# Minibinder design review: EfeO-type cupredoxin-like domain-containing protein

The target is an EfeO-type cupredoxin-like domain-containing protein from Candidatus Collierbacteria.

Target sequence: MIKRIILTSIVSLILAGCTPQAPSIATPGLPETGAVAGQPTQSQFSIKMAGYAYFPDSLTVSPSTTISITNDDFVFHTITSDDGEFDSGKVQPGIPGSVTAPNRSGRFPYHCISHQDMKGVIIVE

Starting binder: QYILEEAIEGNGLKYYLGLRKEDGLYVVTLRHENPSYPARRKPFKRLKDAVKFYFDVAVELKEQLNQ

Predicted structure:
């Protein structure tokens, strides 16, 4: 069955005044300029989800560290610990998520609830 | 000027999935209805590959939002 897709009401929503265009077109490949804003409000530890995998798929942090999550795929994923210690919930495409590491040392394997072969580990030291 | 475009929604979420030609490439995009969220983009050289990816995503995202 061939899907016929209609551009629904996109044009009409543009009249919210001027174009709040994305002026922050990220500069690919140059992470230097303006990098040091001295703004440590975000966790320095992050996990990227892409290609149905975690990057890095092994991350070592101190207890209770908040870990930022980005999702570069077109479907949601989760970071759900195998034994119930943490769960990011559904991290939707393009919407940042987070998870907090346990408050005890150990090795904490995790997975995506939707994709059984999508696995990683958080190591707390 | 989308070649393909679809609204996909469920469980209080709504996304616009699109495929269009940009700068000599075929680009699949996924955008949340709230424009404050950045879009996901994946370029392809061949239309056939972009179309396959578009429909694979549409199937899975609909399944996920219906859970």
């Amino acid at each position: 069955m061939i899907k016929r897709i209609i551009l629904t009401s996109i044009v009409s929503l543009i009249l919210a005044g001027c174009t709040p265009q994305a002026p922050s077109i990220a500069t690919p490949g140059l992470p230097e300029t303006g990098a040091v804003a001295g703004q440590p409000t975000q966790s320095q530890f992050s996990i990227k989800m892409a290609g149905y995998a975690y990057f890095p798929d092994s991350l070592t942090v101190s207890p209770s560290t908040t870990i930022s999550i980005t999702n570069d795929d077109f479907v949601f994923h989760t970071i759900t610990s195998d034994d119930g210690e943490f769960d990011s919930g559904k991290v939707q495409p393009g919407i940042p998520g987070s998870v907090t590491a346990p408050n005890r040392s150990g090795r904490f394997p995790y997975h995506c609830i939707s994709h059984q072969d999508m696995k990683g580990v958080i190591i707390v030291e | 000027q989308y070649i393909l475009e679809e609204a996909i929604e469920g469980n209080g979420l709504k996304y616009y999935l699109g495929l269009r030609k940009e700068d000599g490439l075929y680009v699949v995009t996924l955008r949340h209805e709230n424009p404050s969220y950045p879009a996901r983009r994946k370029p392809f050289k061949r239309l056939k590959d972009a179309v396959k990816f578009y429909f694979d995503v549409a199937v899975e995202l609909k399944e996920q939002l219906n859970q």

All structures here are predicted, and every effect on binding is computed from the modelled interface rather than measured.

## Round 1: E60K

Binder E60, on the helix, hydrogen-bonds to target Y52 and H115 and rests against V75. With lysine there, predicted affinity decreases, so the starting design remains the incumbent. K60 only grazes Y52 and V75, and binder H32 loses contact with target I95. Lysine cannot accept hydrogen bonds as a carboxylate does, which probably explains the drop.

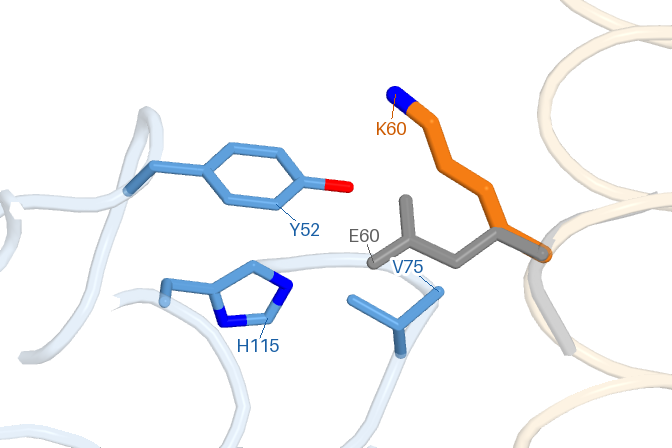
E60K, with the old side chain in gray, the new one in orange and target Y52, V75 and H115 in blue. The close-ups each come from a single predicted structure, whose polar contacts are dashed; only those that persist from model to model count as bonds in the text.

## Round 2: S36K

Binder S36 lies in a loop and has no lasting contact with the target. The lysine variant scores above the incumbent and is carried forward. K36 makes no stable contact either, so the contacts do not explain the gain.

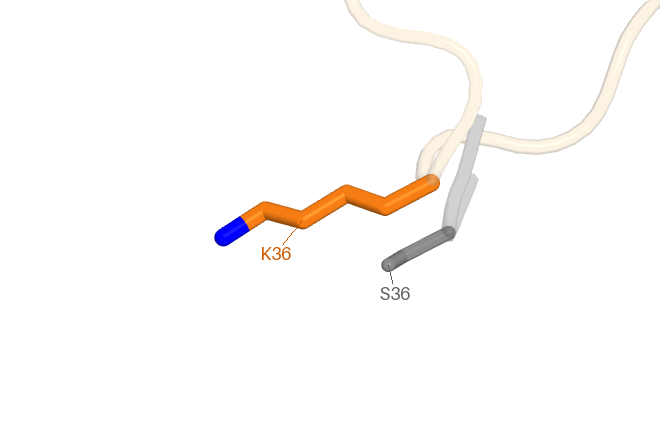
S36K, with no target residue near enough to draw.

## Round 3: Q64M

On the binder helix, Q64 lies against target F76 and hydrogen-bonds to its backbone. Computed binding goes down sharply with methionine, and Q64 stays. M64 still touches F76, but the hydrogen bond is gone and the binder shifts. Nonpolar contact alone apparently cannot stand in for the amide's bond to the backbone.

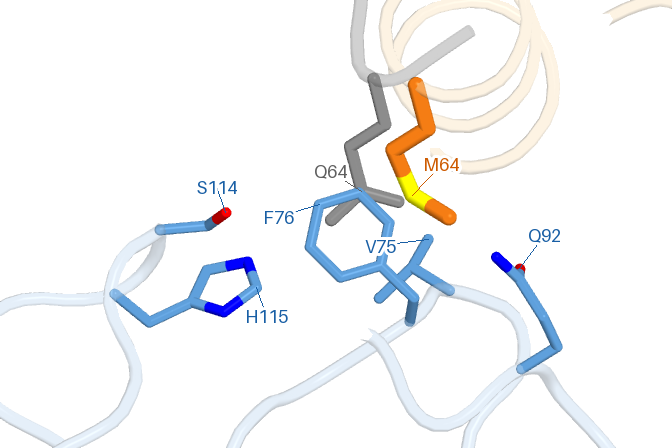
Q64M beside target V75, F76, Q92, S114 and H115.

## Round 4: R40Y

R40, on the binder's fourth strand, forms a salt bridge with target D72 and touches F74 and P93. Tyrosine is computed to be strongly unfavorable and is dropped. The variant cannot be placed reliably on the target, so its contacts are unknown. A rigid ring may fit poorly where a flexible chain lay.

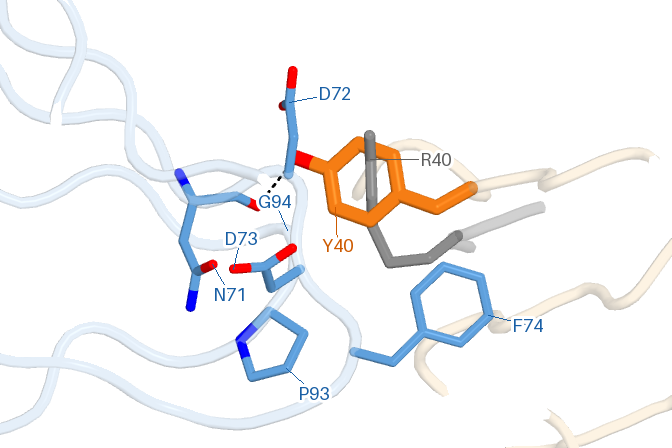
R40Y near target D72, F74 and P93.

## Round 5: R40K+Q64E

These replacements alter binder R40, the salt-bridge partner of target D72, and binder Q64, which bonds to the backbone of target F76. Predicted affinity is far lower, and neither is kept. No dependable binding arrangement emerges. Lysine has fewer hydrogen-bonding options than arginine, and glutamate lacks glutamine's donor group, but the pair does not show which change is responsible.

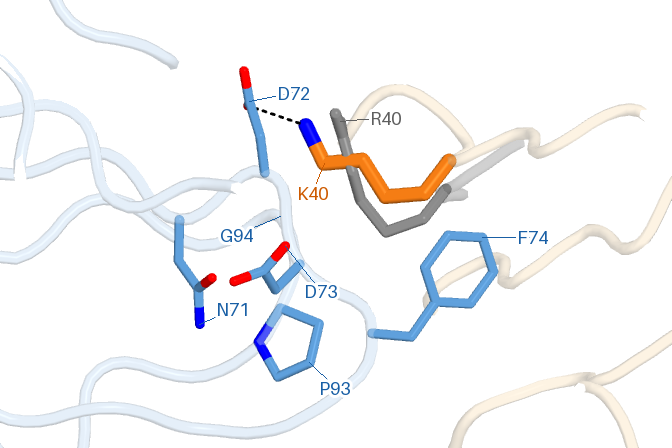
R40K near target D72, F74 and P93.

## Round 6: E60K

Lysine again replaces binder E60, now in the design carrying K36, where the glutamate still bonds to target Y52 and H115 and touches V75. The variant scores far below the incumbent and is discarded. K60 retains only the V75 contact, again suggesting that the hydrogen bonds are what this position contributes.

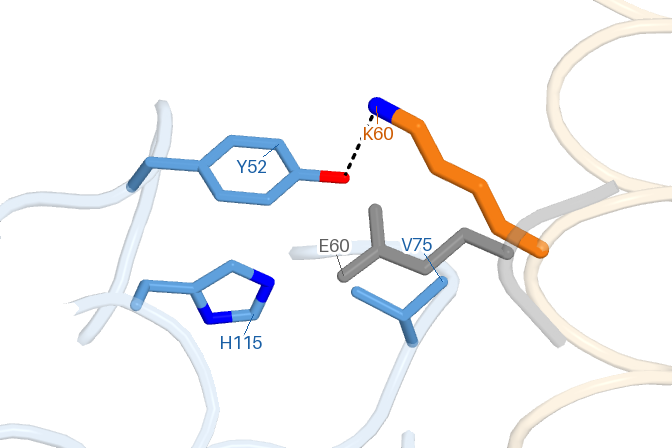
E60K beside target Y52, V75 and H115.

## Round 7: E60R

Arginine takes the place of the same binder glutamate, the partner of target Y52, H115 and V75. Predicted affinity decreases steeply, so E60 stays. R60 hydrogen-bonds to Y52 but loses H115 and V75. A long, positive side chain seems a poor match for this site even when it reaches the tyrosine.

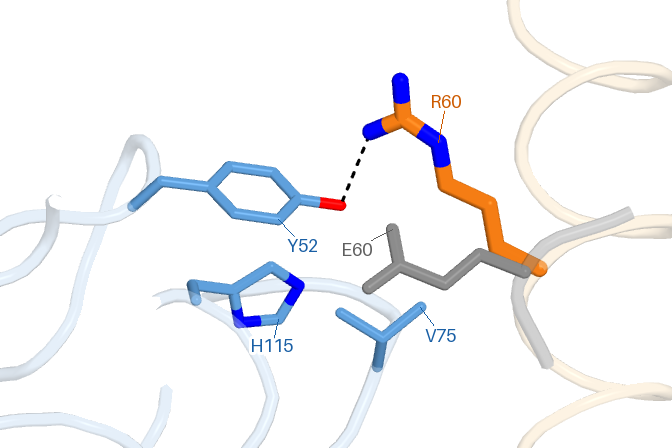
E60R beside target Y52, V75 and H115.

## Round 8: L61Y

Binder L61, on the helix, touches target F76. With tyrosine, computed binding goes up, and this variant becomes the incumbent. Y61 lies against target V75, F76 and P93 and hydrogen-bonds to Q92. The binder repositions, and its Q64 gains a hydrogen bond to target S114. The ring probably helps by spanning nonpolar side chains from two target loops while offering a polar tip to Q92.

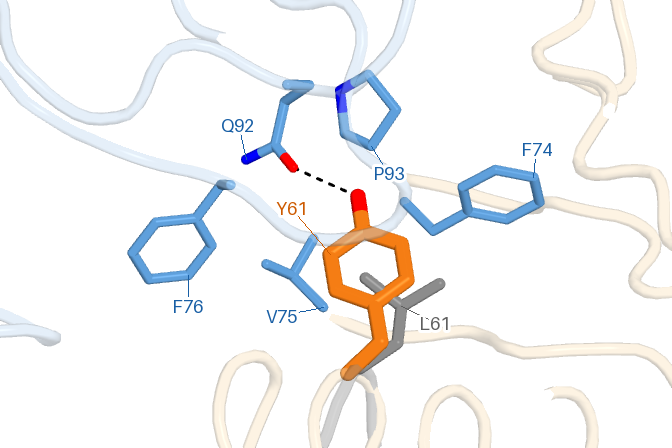
L61Y among target V75, F76, Q92 and P93, with the old binder overlaid on the new pose.

## Round 9: E5Y+F55V

Neither binder E5, on the first strand, nor F55, on the helix, consistently touches the target. Predicted affinity is essentially unchanged, and the pair is not adopted. Although the binder moves, Y5 and V55 also form no lasting contacts, which fits the neutral result.

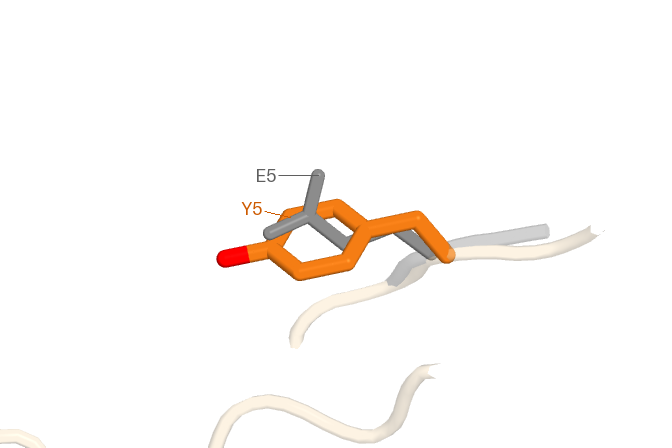
E5Y, with no target residue near enough to draw.

## Round 10: E60D

In the incumbent, binder E60 hydrogen-bonds to target Y52 and H115 and sits against Y52 and V75. The shorter aspartate is computed to be unfavorable, and glutamate is retained. D60 preserves the hydrogen bonds and the V75 contact, but loses the close packing with Y52. The binder shifts, bringing its Q64 against target S114. Since the charge is the same, glutamate's extra reach is the likely advantage.

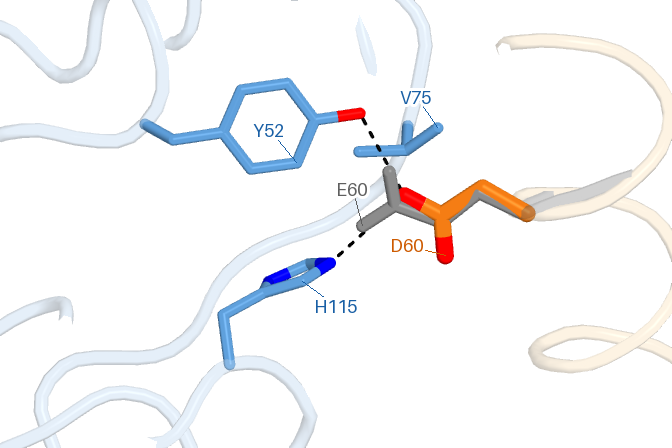
E60D beside target Y52, V75 and H115, with the old binder overlaid on the new pose.

## Round 11: N34D

Binder N34 is a loop residue without a regular partner on the target. The aspartate variant scores about level with the incumbent, which stays in place. The pose changes, but D34 finds no partner either, and the added charge appears to matter little by itself.

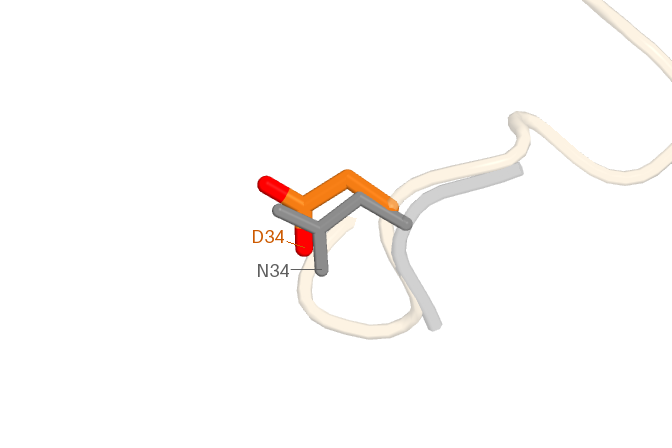
N34D, with the old binder overlaid on the new pose and no target residue near enough to draw.

## Round 12: R40N+Y61R

Binder R40 now rests against target D72 and F74, while binder Y61 covers target V75, F76 and P93 and bonds to Q92. Computed binding holds roughly steady, and the pair is not carried forward.

N40 keeps the D72 and F74 contacts and adds hydrogen bonds to the backbone of target N71 and D73. R61 keeps Q92 and P93 but gives up V75 and F76. In the shifted complex, binder L17 reaches target F74, and binder Q64 touches target V75 while losing its bond to S114. A gain at position 40 may be offsetting a loss at 61, though this round alone cannot separate them.

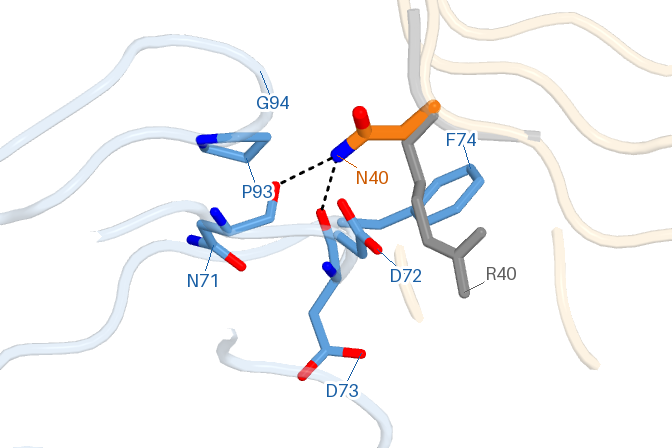
R40N near target N71, D72, D73 and F74, with the old binder overlaid on the new pose.

## Round 13: V57W

V57, on the binder helix, sits against target F74. Predicted affinity is much lower with tryptophan, so valine stays. The prediction yields no trustworthy placement of the binder. F74 is already surrounded by binder side chains, and the large indole probably crowds the space it needs.

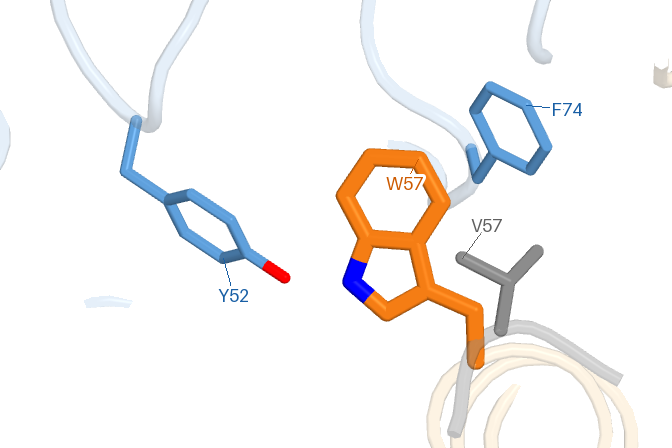
V57W beside target Y52 and F74.

## Round 14: N34D+R40N

Binder N34 has no persistent target contact, and binder R40 touches target D72 and F74. With both replaced, predicted affinity increases, and the pair enters the incumbent.

D34 still has no stable partner. N40 again hydrogen-bonds to the backbone of target N71 and D73 while touching D72 and F74. As the binder shifts, its L17 meets target F74 and its H32 meets target I95. Because N34D alone is neutral in round 11, R40N is the likelier source of the gain, although it may depend on D34. The short amide seems well suited to the backbone of this target loop.

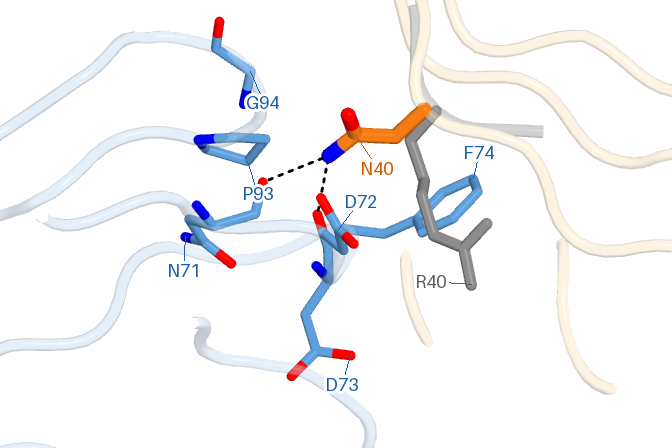
R40N near target N71, D72, D73 and F74.

## Round 15: Y61L

Binder Y61, which contacts target V75, F76 and P93 and bonds to Q92, reverts to leucine. Computed binding goes down, and tyrosine is kept. L61 merely brushes target F74 and V75. The binder moves, its Q64 picking up V75 and its E60 losing close packing with target Y52. This agrees with round 8: leucine appears to lack both the reach and the polar group that this site favors.

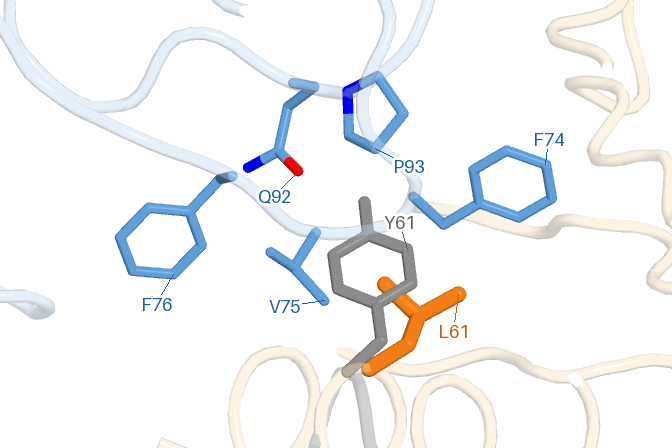
Y61L among target F74, V75, F76, Q92 and P93.

## Round 16: Y37H

Y37, in a binder loop, lies against target I95 and P96. Histidine leaves predicted affinity about the same, and the incumbent keeps Y37. In an altered pose, H37 touches I95 but not P96, suggesting that the proline contact adds little.

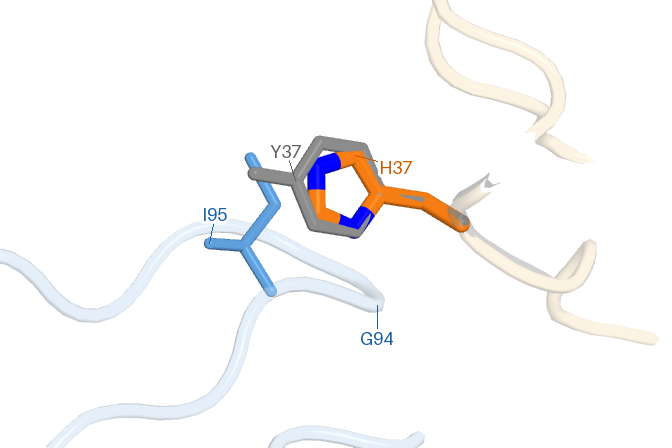
Y37H beside target G94 and I95, with the old binder overlaid on the new pose.

## The final design

The best design is the incumbent from round 14, carrying N34D+S36K+R40N+L61Y. It scores far above the starting binder, and its interface is predicted with confidence.

Final binder: QYILEEAIEGNGLKYYLGLRKEDGLYVVTLRHEDPKYPANRKPFKRLKDAVKFYFDVAVEYKEQLNQ

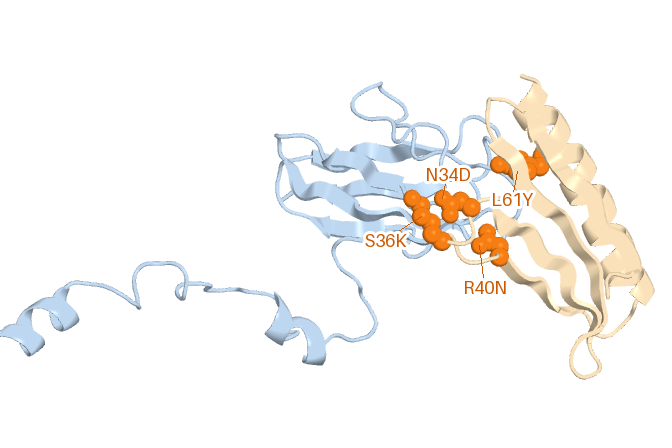
The final complex, with the target in pale blue, the binder in pale orange and the side chains that differ from the start as orange spheres.

## What this target wants from a binder

The predictions favor a largely nonpolar pocket around target F74, lined by binder L17, V28, L30, F53 and V57, with N40 and K42 also in contact. Binder L13, Y15, L30, H32 and Y37 cover the target loop from Q92 to P96, and Y15 bonds to the backbone of P93. Most of these positions are never varied, so their importance is inferred from structure alone.

Around that pocket, the predictions favor asparagine at binder position 40 for the target N71 and D73 backbone, glutamate at 60 for target Y52 and H115, and glutamine at 64 for the target F76 backbone. At 61 they prefer tyrosine, which links target V75 and F76 to Q92 and P93. Binder position 37 tolerates histidine, and lysine at 36 helps for reasons the contacts do not reveal.

For predicted affinity, the changes to avoid in the binder are bulky aromatics at 40 or 57, a positive charge or a shorter acid at 60, leucine at 61, and a side chain at 64 that gives up the backbone hydrogen bond.